# Mutating a nanobody against a bacterial FMN reductase-like protein

The target is a bacterial NADPH-dependent FMN reductase-like domain-containing protein.

Target sequence: MTDQPRLLCFAGSARQDSLNKRLARVAASMAQRYDAEISFLDLADYPMPLYHGDLEAHEGLPKAAKTLKALFRDCDGFLIAAPEYNSSLTPLLKNTLDWISRREQPDEPALIAFRGKVAALCAASGGATGGRRGLVALRMMLGNIGVHVLPQQLSVPHAAQAFDAQGELVDEQITQTLDNLISEWVRVSGALRH

Starting nanobody, numbered sequentially along the chain: EVQLQASGGGFVQPGGSLRLSCAASGSILSIISMGWFRQAPGKEREFVSAIRLVFDGESYYADSVKGRFTISRDNSKNTVYLQMNSLRAEDTATYYCAPTNGDIDEPSAKYWGQGTQVTVSS

Folding the sequences together gives this model.
């Protein structure tokens, strides 16, 4: 098939100066070299309240959640640069994924934003593990809601020094690992697209 | 950083047509949707139309312009167009383009530039 996979890159952070947002931008830029339609999402553009069932019952999904859910529904895969908070996901990322997992109508198929999608995971942190522990939790959660999570991933330790003045990764081996991850992500997303 | 350039405004008689252009440069990957807004003197800025730049390209219109205005995109030129037909005096305004990545009718950017003037008058 000649159709390009439709791929989303984003960070699990809305912070302006997020290291994971920088990593997601580098990933999006590198992915443009491949045969894919690449988009970068900034979660700051999709503010939504903390999920709770009474809010959903009375008001339905927030407008920002509906917008983001439609983008996920229409994509073939996504790359997440996920900050590690207390060895797990950020509250923002968890809340965002929880909202967009909800049905908008009773007859909507389950998990339309996630089922069958291909995910690539990476993380950057100031610490020595590079956010690796948070990726364990994220991988388990995404797999459970029907996402094909690539076995390859990238953790960038000591990330305060990982980027140059132009915002590019300074370490050649880390850059190559990211490129290999992106290459596989595009390939698998294209192959599973049908 | 995204840079947006709106153009194509001018003077036209009622019933006439104009085509506005919004060209994007810089951090284009960050633009999910593009919207047109307008502001007449002494009035608040209002939403006119928007188009999703990714995927299938769904279009949206304010009720006041449905049937008269058509938004379109040319992703190879990173440009969005607003074809304005059957223009009326109340369409007179400065027209602005901005990203609308979140809510389709809310600008994502804090700054808009100067816009392009559309004047509909006899």
């Amino acid at each position: 098939m000649t159709d390009q996979p439709r791929l989303l890159c984003f960070a699990g952070s809305a912070r302006q100066d997020s290291l994971n947002k920088r990593l997601a931008r580098v990933a999006a830029s590198m992915a443009q070299r491949y045969d894919a339609e690449i988009s970068f999402l900034d979660l700051a553009d999709y503010p939504m309240p903390l999920y709770h069932g009474d809010l959903e019952a009375h008001e339905g999904l927030p407008k920002a959640a509906k917008t983001l859910k439609a983008l996920f529904r229409d994509c073939d895969g996504f790359l997440i640069a996920a900050p590690e908070y207390n060895s797990s996901l950020t509250p923002l990322l968890k809340n965002t994924l929880d909202w967009i997992s909800r049905r908008e109508q009773p007859d909507e198929p389950a998990l339309i934003a996630f089922r069958g999608k291909v995910a690539a995971l990476c993380a950057a942190s100031g610490g020595a593990t590079g956010g690796r522990r948070g990726l364990v939790a994220l991988r388990m959660m995404l797999g459970n809601i029907g996402v094909h999570v690539l076995p390859q991933q990238l953790s960038v330790p000591h990330a305060a020094q990982a980027f140059d003045a132009q915002g590019e990764l300074v370490d050649e081996q880390i850059t190559q690992t990211l490129d290999n991850l992106i290459s596989e992500w595009v390939r698998v997303s294209g192959a599973l697209r049908h | 950083e995204v840079q947006l350039q709106a153009s194509g405004g001018g003077f036209v008689q009622p019933g006439g047509s104009l085509r506005l252009s919004c060209a994007a440069s810089g951090s284009i990957l960050s633009i999910i949707s593009m919207g047109w807004f307008r502001q007449a003197p002494g009035k608040e800025r209002e939403f006119v139309s928007a188009i999703r730049l990714v995927f299938d390209g769904e279009s949206y219109y304010a009720d006041s312009v449905k049937g008269r205005f058509t938004i379109s995109r040319d992703n190879s030129k990173n440009t969005v167009y607003l074809q304005m037909n059957s223009l009326r005096a109340e369409d007179t305004a400065t027209y602005y383009c901005a990203p609308t990545n979140g809510d389709i009718d809310e600008p994502s950017a804090k700054y808009w530039g100067q816009g392009t003037q559309v004047t509909v008058s006899s």

All structures and binding effects described here come from computation, and only experiments could confirm them.

## 1. R52Q + V54I + F55L

The starting nanobody is the first template. In its CDR2, R52 rests against target L71, and V54 grazes target E37, S39 and L71. Binder F55 sits among target R6, L8, E37, L71, D74 and C75, with a backbone hydrogen bond to E37.

The variant ranks far lower and has no reliable bound pose. Leucine may fill the F55 site poorly, but the three effects cannot be separated.

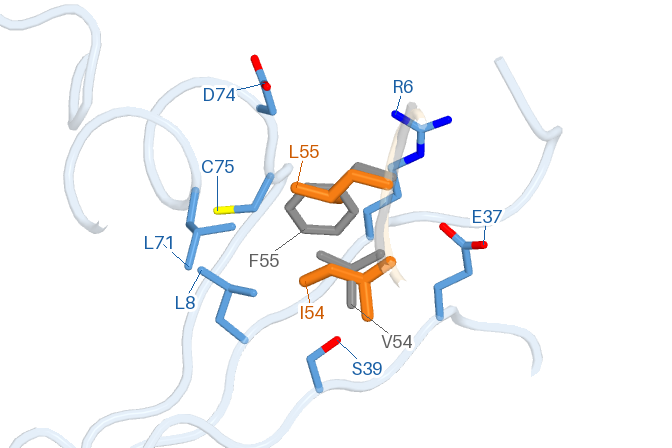
F55L and V54I near target R6, L8, E37 and L71, with old side chains in gray, new ones in orange and target residues in blue. Each close-up shows one of several predicted models, with close polar atoms joined by dashes; only those that persist from model to model count as bonds in the text.

## 2. I32L + G102L

I32 in CDR1 contacts target L41 and L71, while G102 in CDR3 lies just within reach of target D45, Y46 and T67.

The modelled interface deteriorates sharply. L32 keeps the same partners, and L102 gains contact with target A64 and a backbone hydrogen bond to T67. However, binder R52 leaves target L71, and binder N101 loses its packing against D45 and backbone bond to Y46. Bulk at 102 may displace its neighbor.

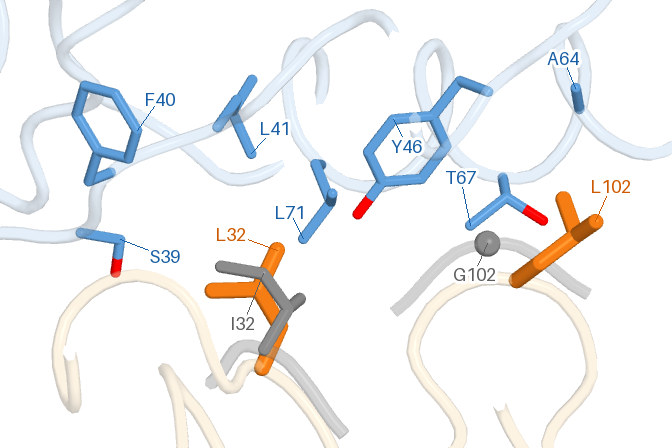
I32L and G102L beside target L41, Y46, A64, T67 and L71.

## 3. I32M + F55W

Both binder positions touch target L71, I32 alongside L41 and F55 within the site that includes L8 and C75.

This variant is expected to be a weaker binder. M32 exchanges target L41 for S39. W55 retains the phenylalanine's contacts, reaches target L7 and hydrogen-bonds to the L71 backbone. The added contacts do not explain the decline, though the lost L41 contact or crowding by the larger ring might.

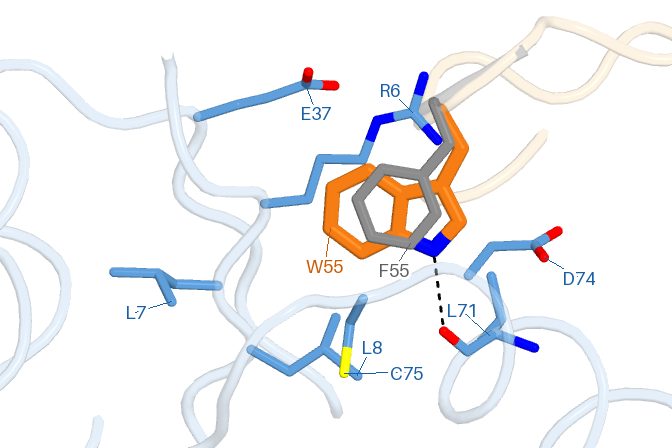
F55W among target R6, L7, L8, E37, L71, D74 and C75.

## 4. D103W

D103 in CDR3 lies against K63 on a target helix.

The variant underperforms in silico. W103 touches target K63 and A64, and binder G102 gains a backbone hydrogen bond to T67. A negative charge beside the lysine may be worth more than the extra surface.

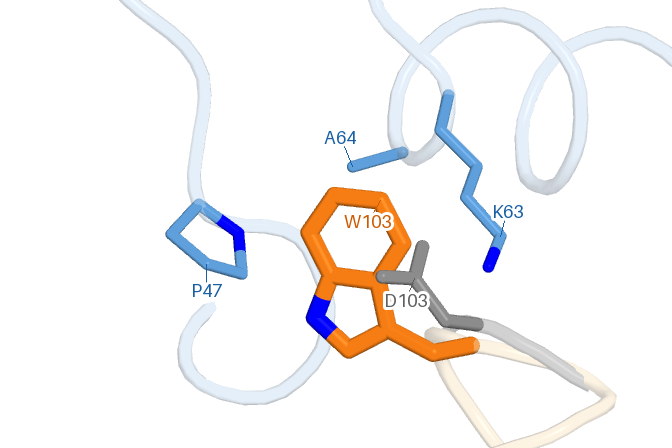
D103W next to target P47, K63 and A64.

## 5. R52L + G102L + D103Q

In the template, R52 meets target L71, G102 skims target D45, Y46 and T67, and D103 meets target K63.

The combination ranks far below the template, and its placement is uncertain. Removing two charges and enlarging the glycine could each contribute.

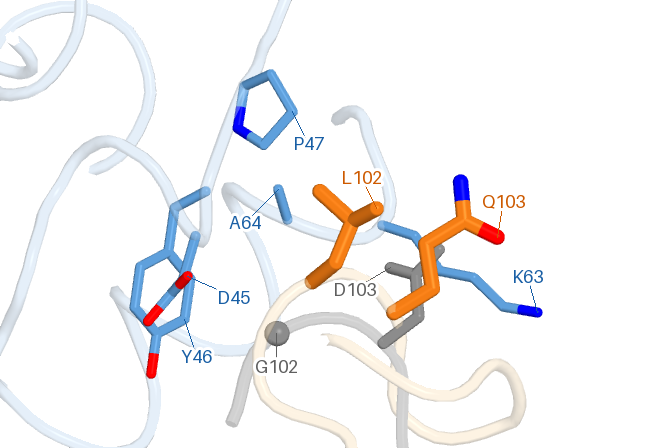
G102L and D103Q with target D45, Y46, P47, K63 and A64.

## 6. G102V

Here binder G102, with its faint contacts to target D45, Y46 and T67, changes alone.

A much weaker binder is predicted. V102 contacts target Y46 and A64, and its backbone bonds to T67, but binder N101 loses its interactions with D45 and Y46. The resemblance to variant 2 suggests that the loop needs glycine's small size or backbone freedom to seat position 101.

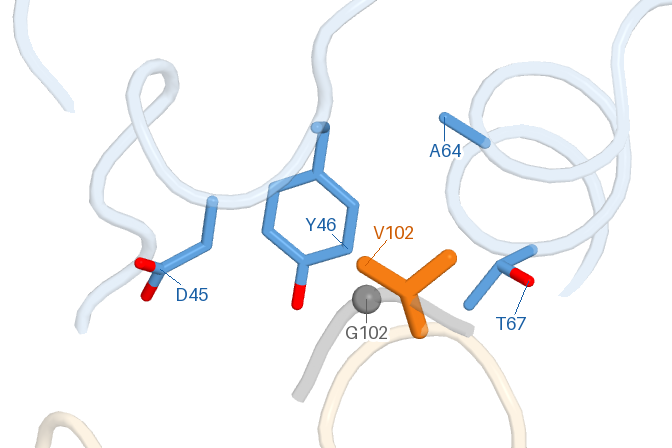
G102V beside target D45, Y46, A64 and T67.

## 7. S30V + F55H + S108H

Both binder serines are peripheral: S30 brushes target R25 and F40, and S108 brushes target D45. F55 occupies the site around target L8 and L71.

The variant underperforms badly in silico and yields no dependable complex. Histidine's smaller, more polar ring may suit those leucines poorly, although the serine mutations could also matter.

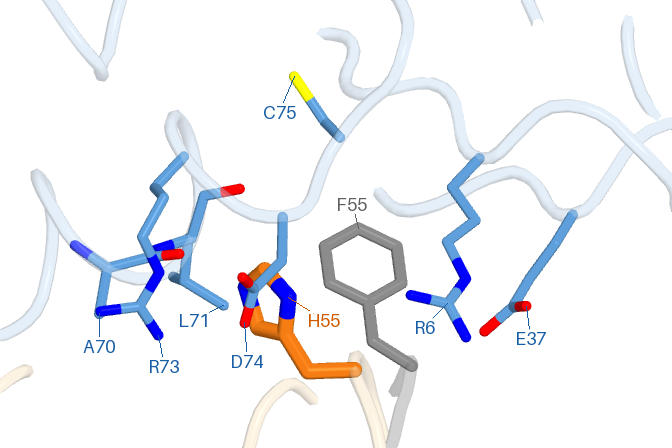
F55H, overlaid on the template's pose, near target R6, E37, L71, D74 and C75.

## 8. R52I + F55N

These CDR2 residues share target L71, and F55 also reaches the target strand residues R6, L8 and E37.

The pair ranks far lower, with no trustworthy pose to inspect. Asparagine offers little nonpolar surface, a plausible cost that is confounded with losing the arginine.

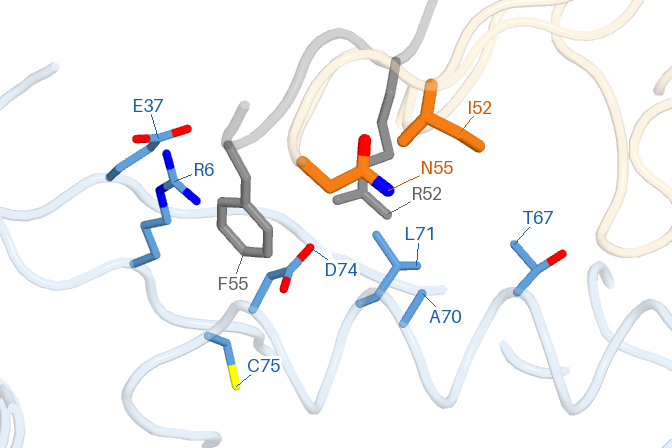
F55N and R52I near target R6, E37, T67, L71 and D74.

## 9. N101E

N101 in CDR3 lies against target D45 and hydrogen-bonds to it, while its backbone bonds to target Y46.

This mutation is expected to give a far weaker binder, and the nanobody can no longer be placed reliably. Repulsion between the new carboxylate and D45 is a likely cause.

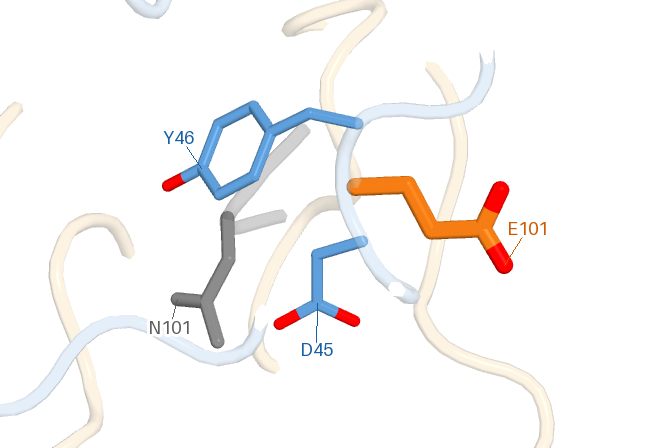
N101E, overlaid on the template's pose, beside target D45 and Y46.

## 10. R52T + V54S + F55K

All three CDR2 residues border target L71, V54 only lightly and F55 as part of its broad contact patch.

The variant falls far down the ranking and has no convincing pose. Placing lysine among leucines and near target R6 could be costly, but that mutation is not isolated.

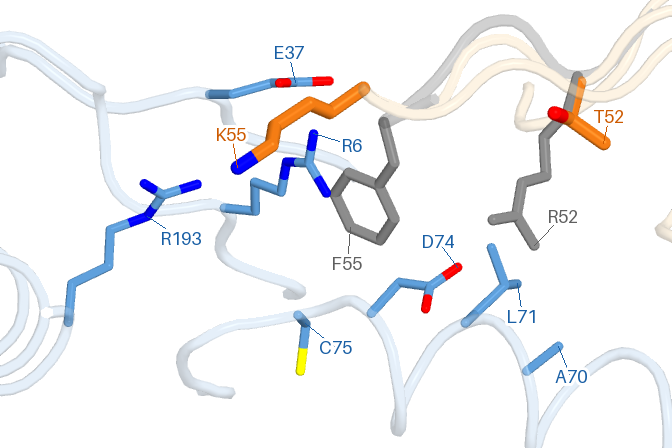
F55K and R52T, overlaid on the template's pose, near target R6, E37, L71 and D74.

## 11. I32T + N101F

The template is still the starting nanobody, where I32 touches target L41 and L71, and N101 hydrogen-bonds to target D45 and Y46.

The modelled interface improves, and this variant becomes the template. T32 hydrogen-bonds to target Y46, while F101 lies against D45 without the asparagine's bonds. The binder's G102 backbone now bonds to the D45 backbone and to T67, and binder E58 forms a salt bridge with target R73. Threonine may take over a polar role while the uncharged ring lets CDR3 settle, but neither mutation can be credited alone.

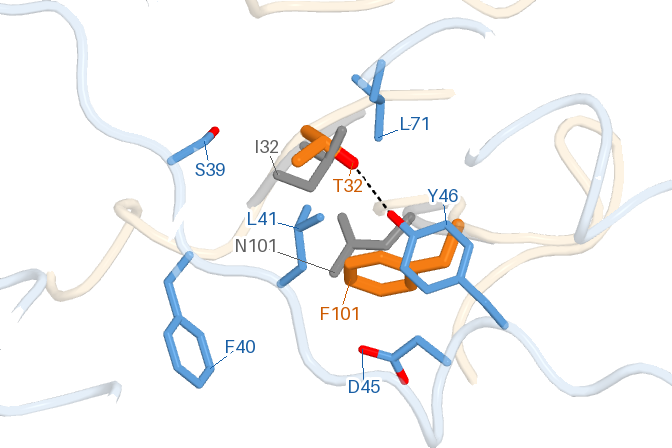
I32T and N101F with target L41, D45, Y46 and L71.

## 12. S33I

S33 in CDR1 has no persistent contact with the target.

The variant outperforms the template in silico and replaces it. I33 only grazes target T67. Binder D103 gains a salt bridge with K63, while binder L29 loses target A28 and T32 loses its bond to Y46. The direct contact explains little, so isoleucine may act by repositioning the loops.

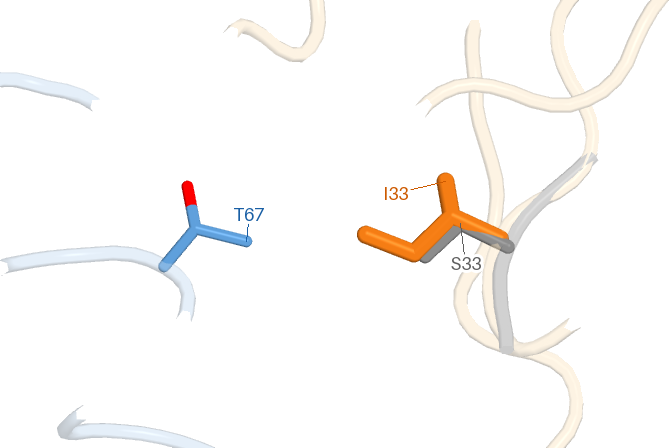
S33I beside target T67.

## 13. E58I + I104V + E106K

E58 in CDR2 pairs with target R73. In CDR3, I104 rests on target T67, and E106 has no stable target partner.

This variant ranks higher and is carried forward as the template. I58 only brushes target A70 and R73, V104 makes slight contact with T67, and K106 remains unengaged. Binder L29 gains packing against target A28 and I38, while G102 loses a backbone bond to target A64. These contacts do not clearly account for the gain. A subtle shift in pose or the reduced negative charge may contribute.

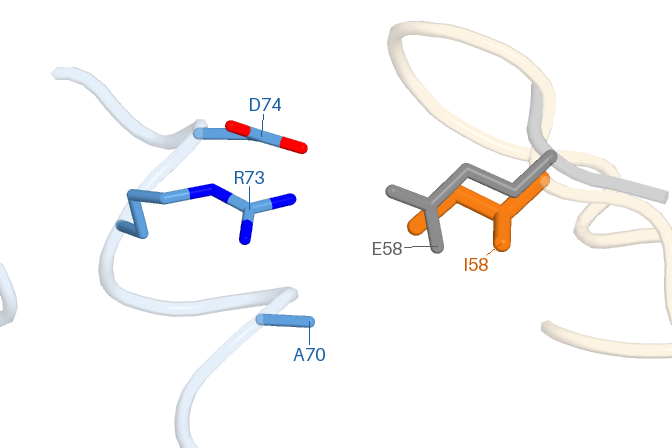
E58I near target A70, R73 and D74.

## 14. D56Y

D56 in CDR2 forms a salt bridge with target R6 but also lies near the like-charged target D74.

The ranking is essentially unchanged, so the template stays. Y56 lies against both R6 and D74. New packing and relief of repulsion may offset the lost salt bridge.

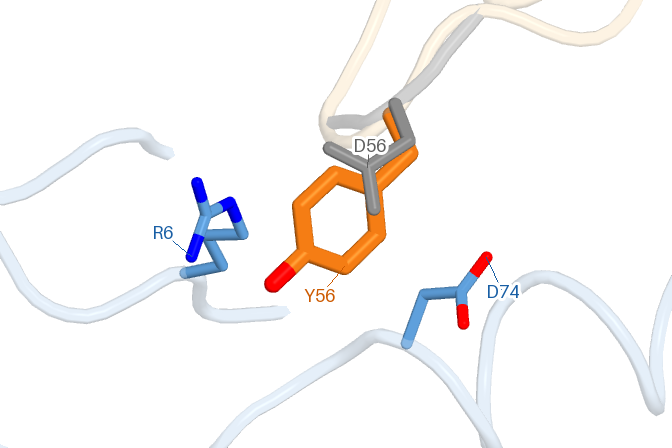
D56Y with target R6 and D74.

## 15. S30A + I58L + D105S

Binder S30 lightly touches target F40, I58 skims target A70 and R73, and D105 forms a salt bridge with target K63.

In silico the variant is about level with the template, which is retained. A30 and L58 keep the same marginal contacts, while S105 has no lasting partner. The D105 bridge may be dispensable because binder D103 also pairs with K63, though the other mutations could mask a cost.

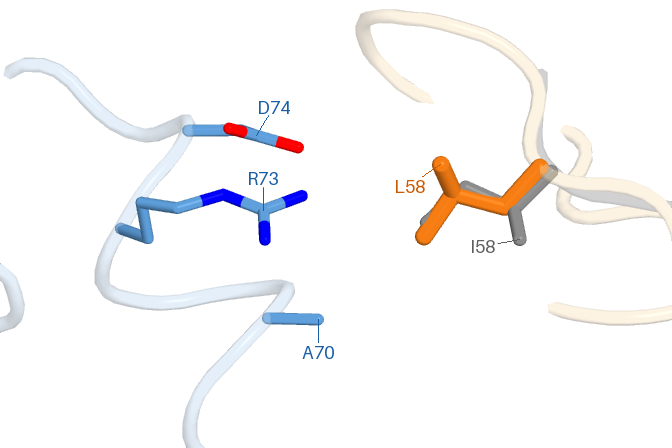
I58L near target A70, R73 and D74.

## What this target wants from a binder

The best design is variant 13, which carries I32T + S33I + E58I + N101F + I104V + E106K. It ranks far above the start and has a confidently modelled interface.

Final sequence: EVQLQASGGGFVQPGGSLRLSCAASGSILSITIMGWFRQAPGKEREFVSAIRLVFDGISYYADSVKGRFTISRDNSKNTVYLQMNSLRAEDTATYYCAPTFGDVDKPSAKYWGQGTQVTVSS

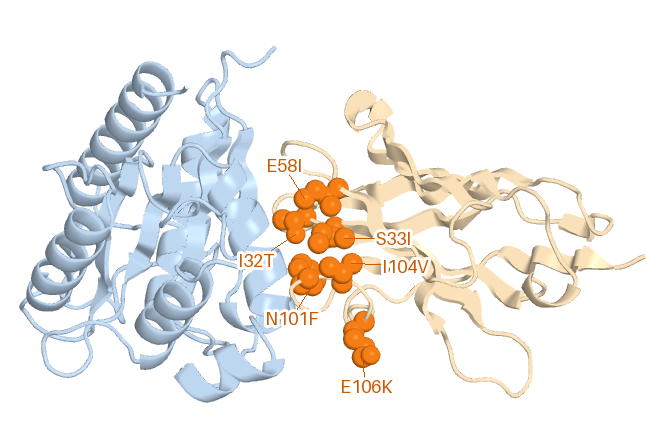
The final complex, with the target in pale blue, the binder in pale orange and side chains that differ from the start as orange spheres.

The predictions favor an interface shared across all three binder loops. In CDR1, L29, which is never mutated, offers a nonpolar side chain to target A28, Q32, I38 and F40 and pairs with the F40 backbone. In CDR2, F55 fills the site around target L8, L71 and C75, while R52 contacts L71, bonds to the A70 backbone and forms a salt bridge with D74. Every variant that alters 52 or 55 ranks lower, though none changes either alone.

In CDR3, the models favor an uncharged residue at 101 against target D45, glycine at 102 and aspartate at 103 facing target K63. They prefer F101 together with T32, isoleucine at 33, and I58, V104 and K106 as a group. The salt bridges from binder D56 and D105 appear replaceable.

The predictions argue against negative charge at binder position 101, bulk at 102, tryptophan at 103 and disturbing the R52 and F55 pair, even when a mutation adds contacts.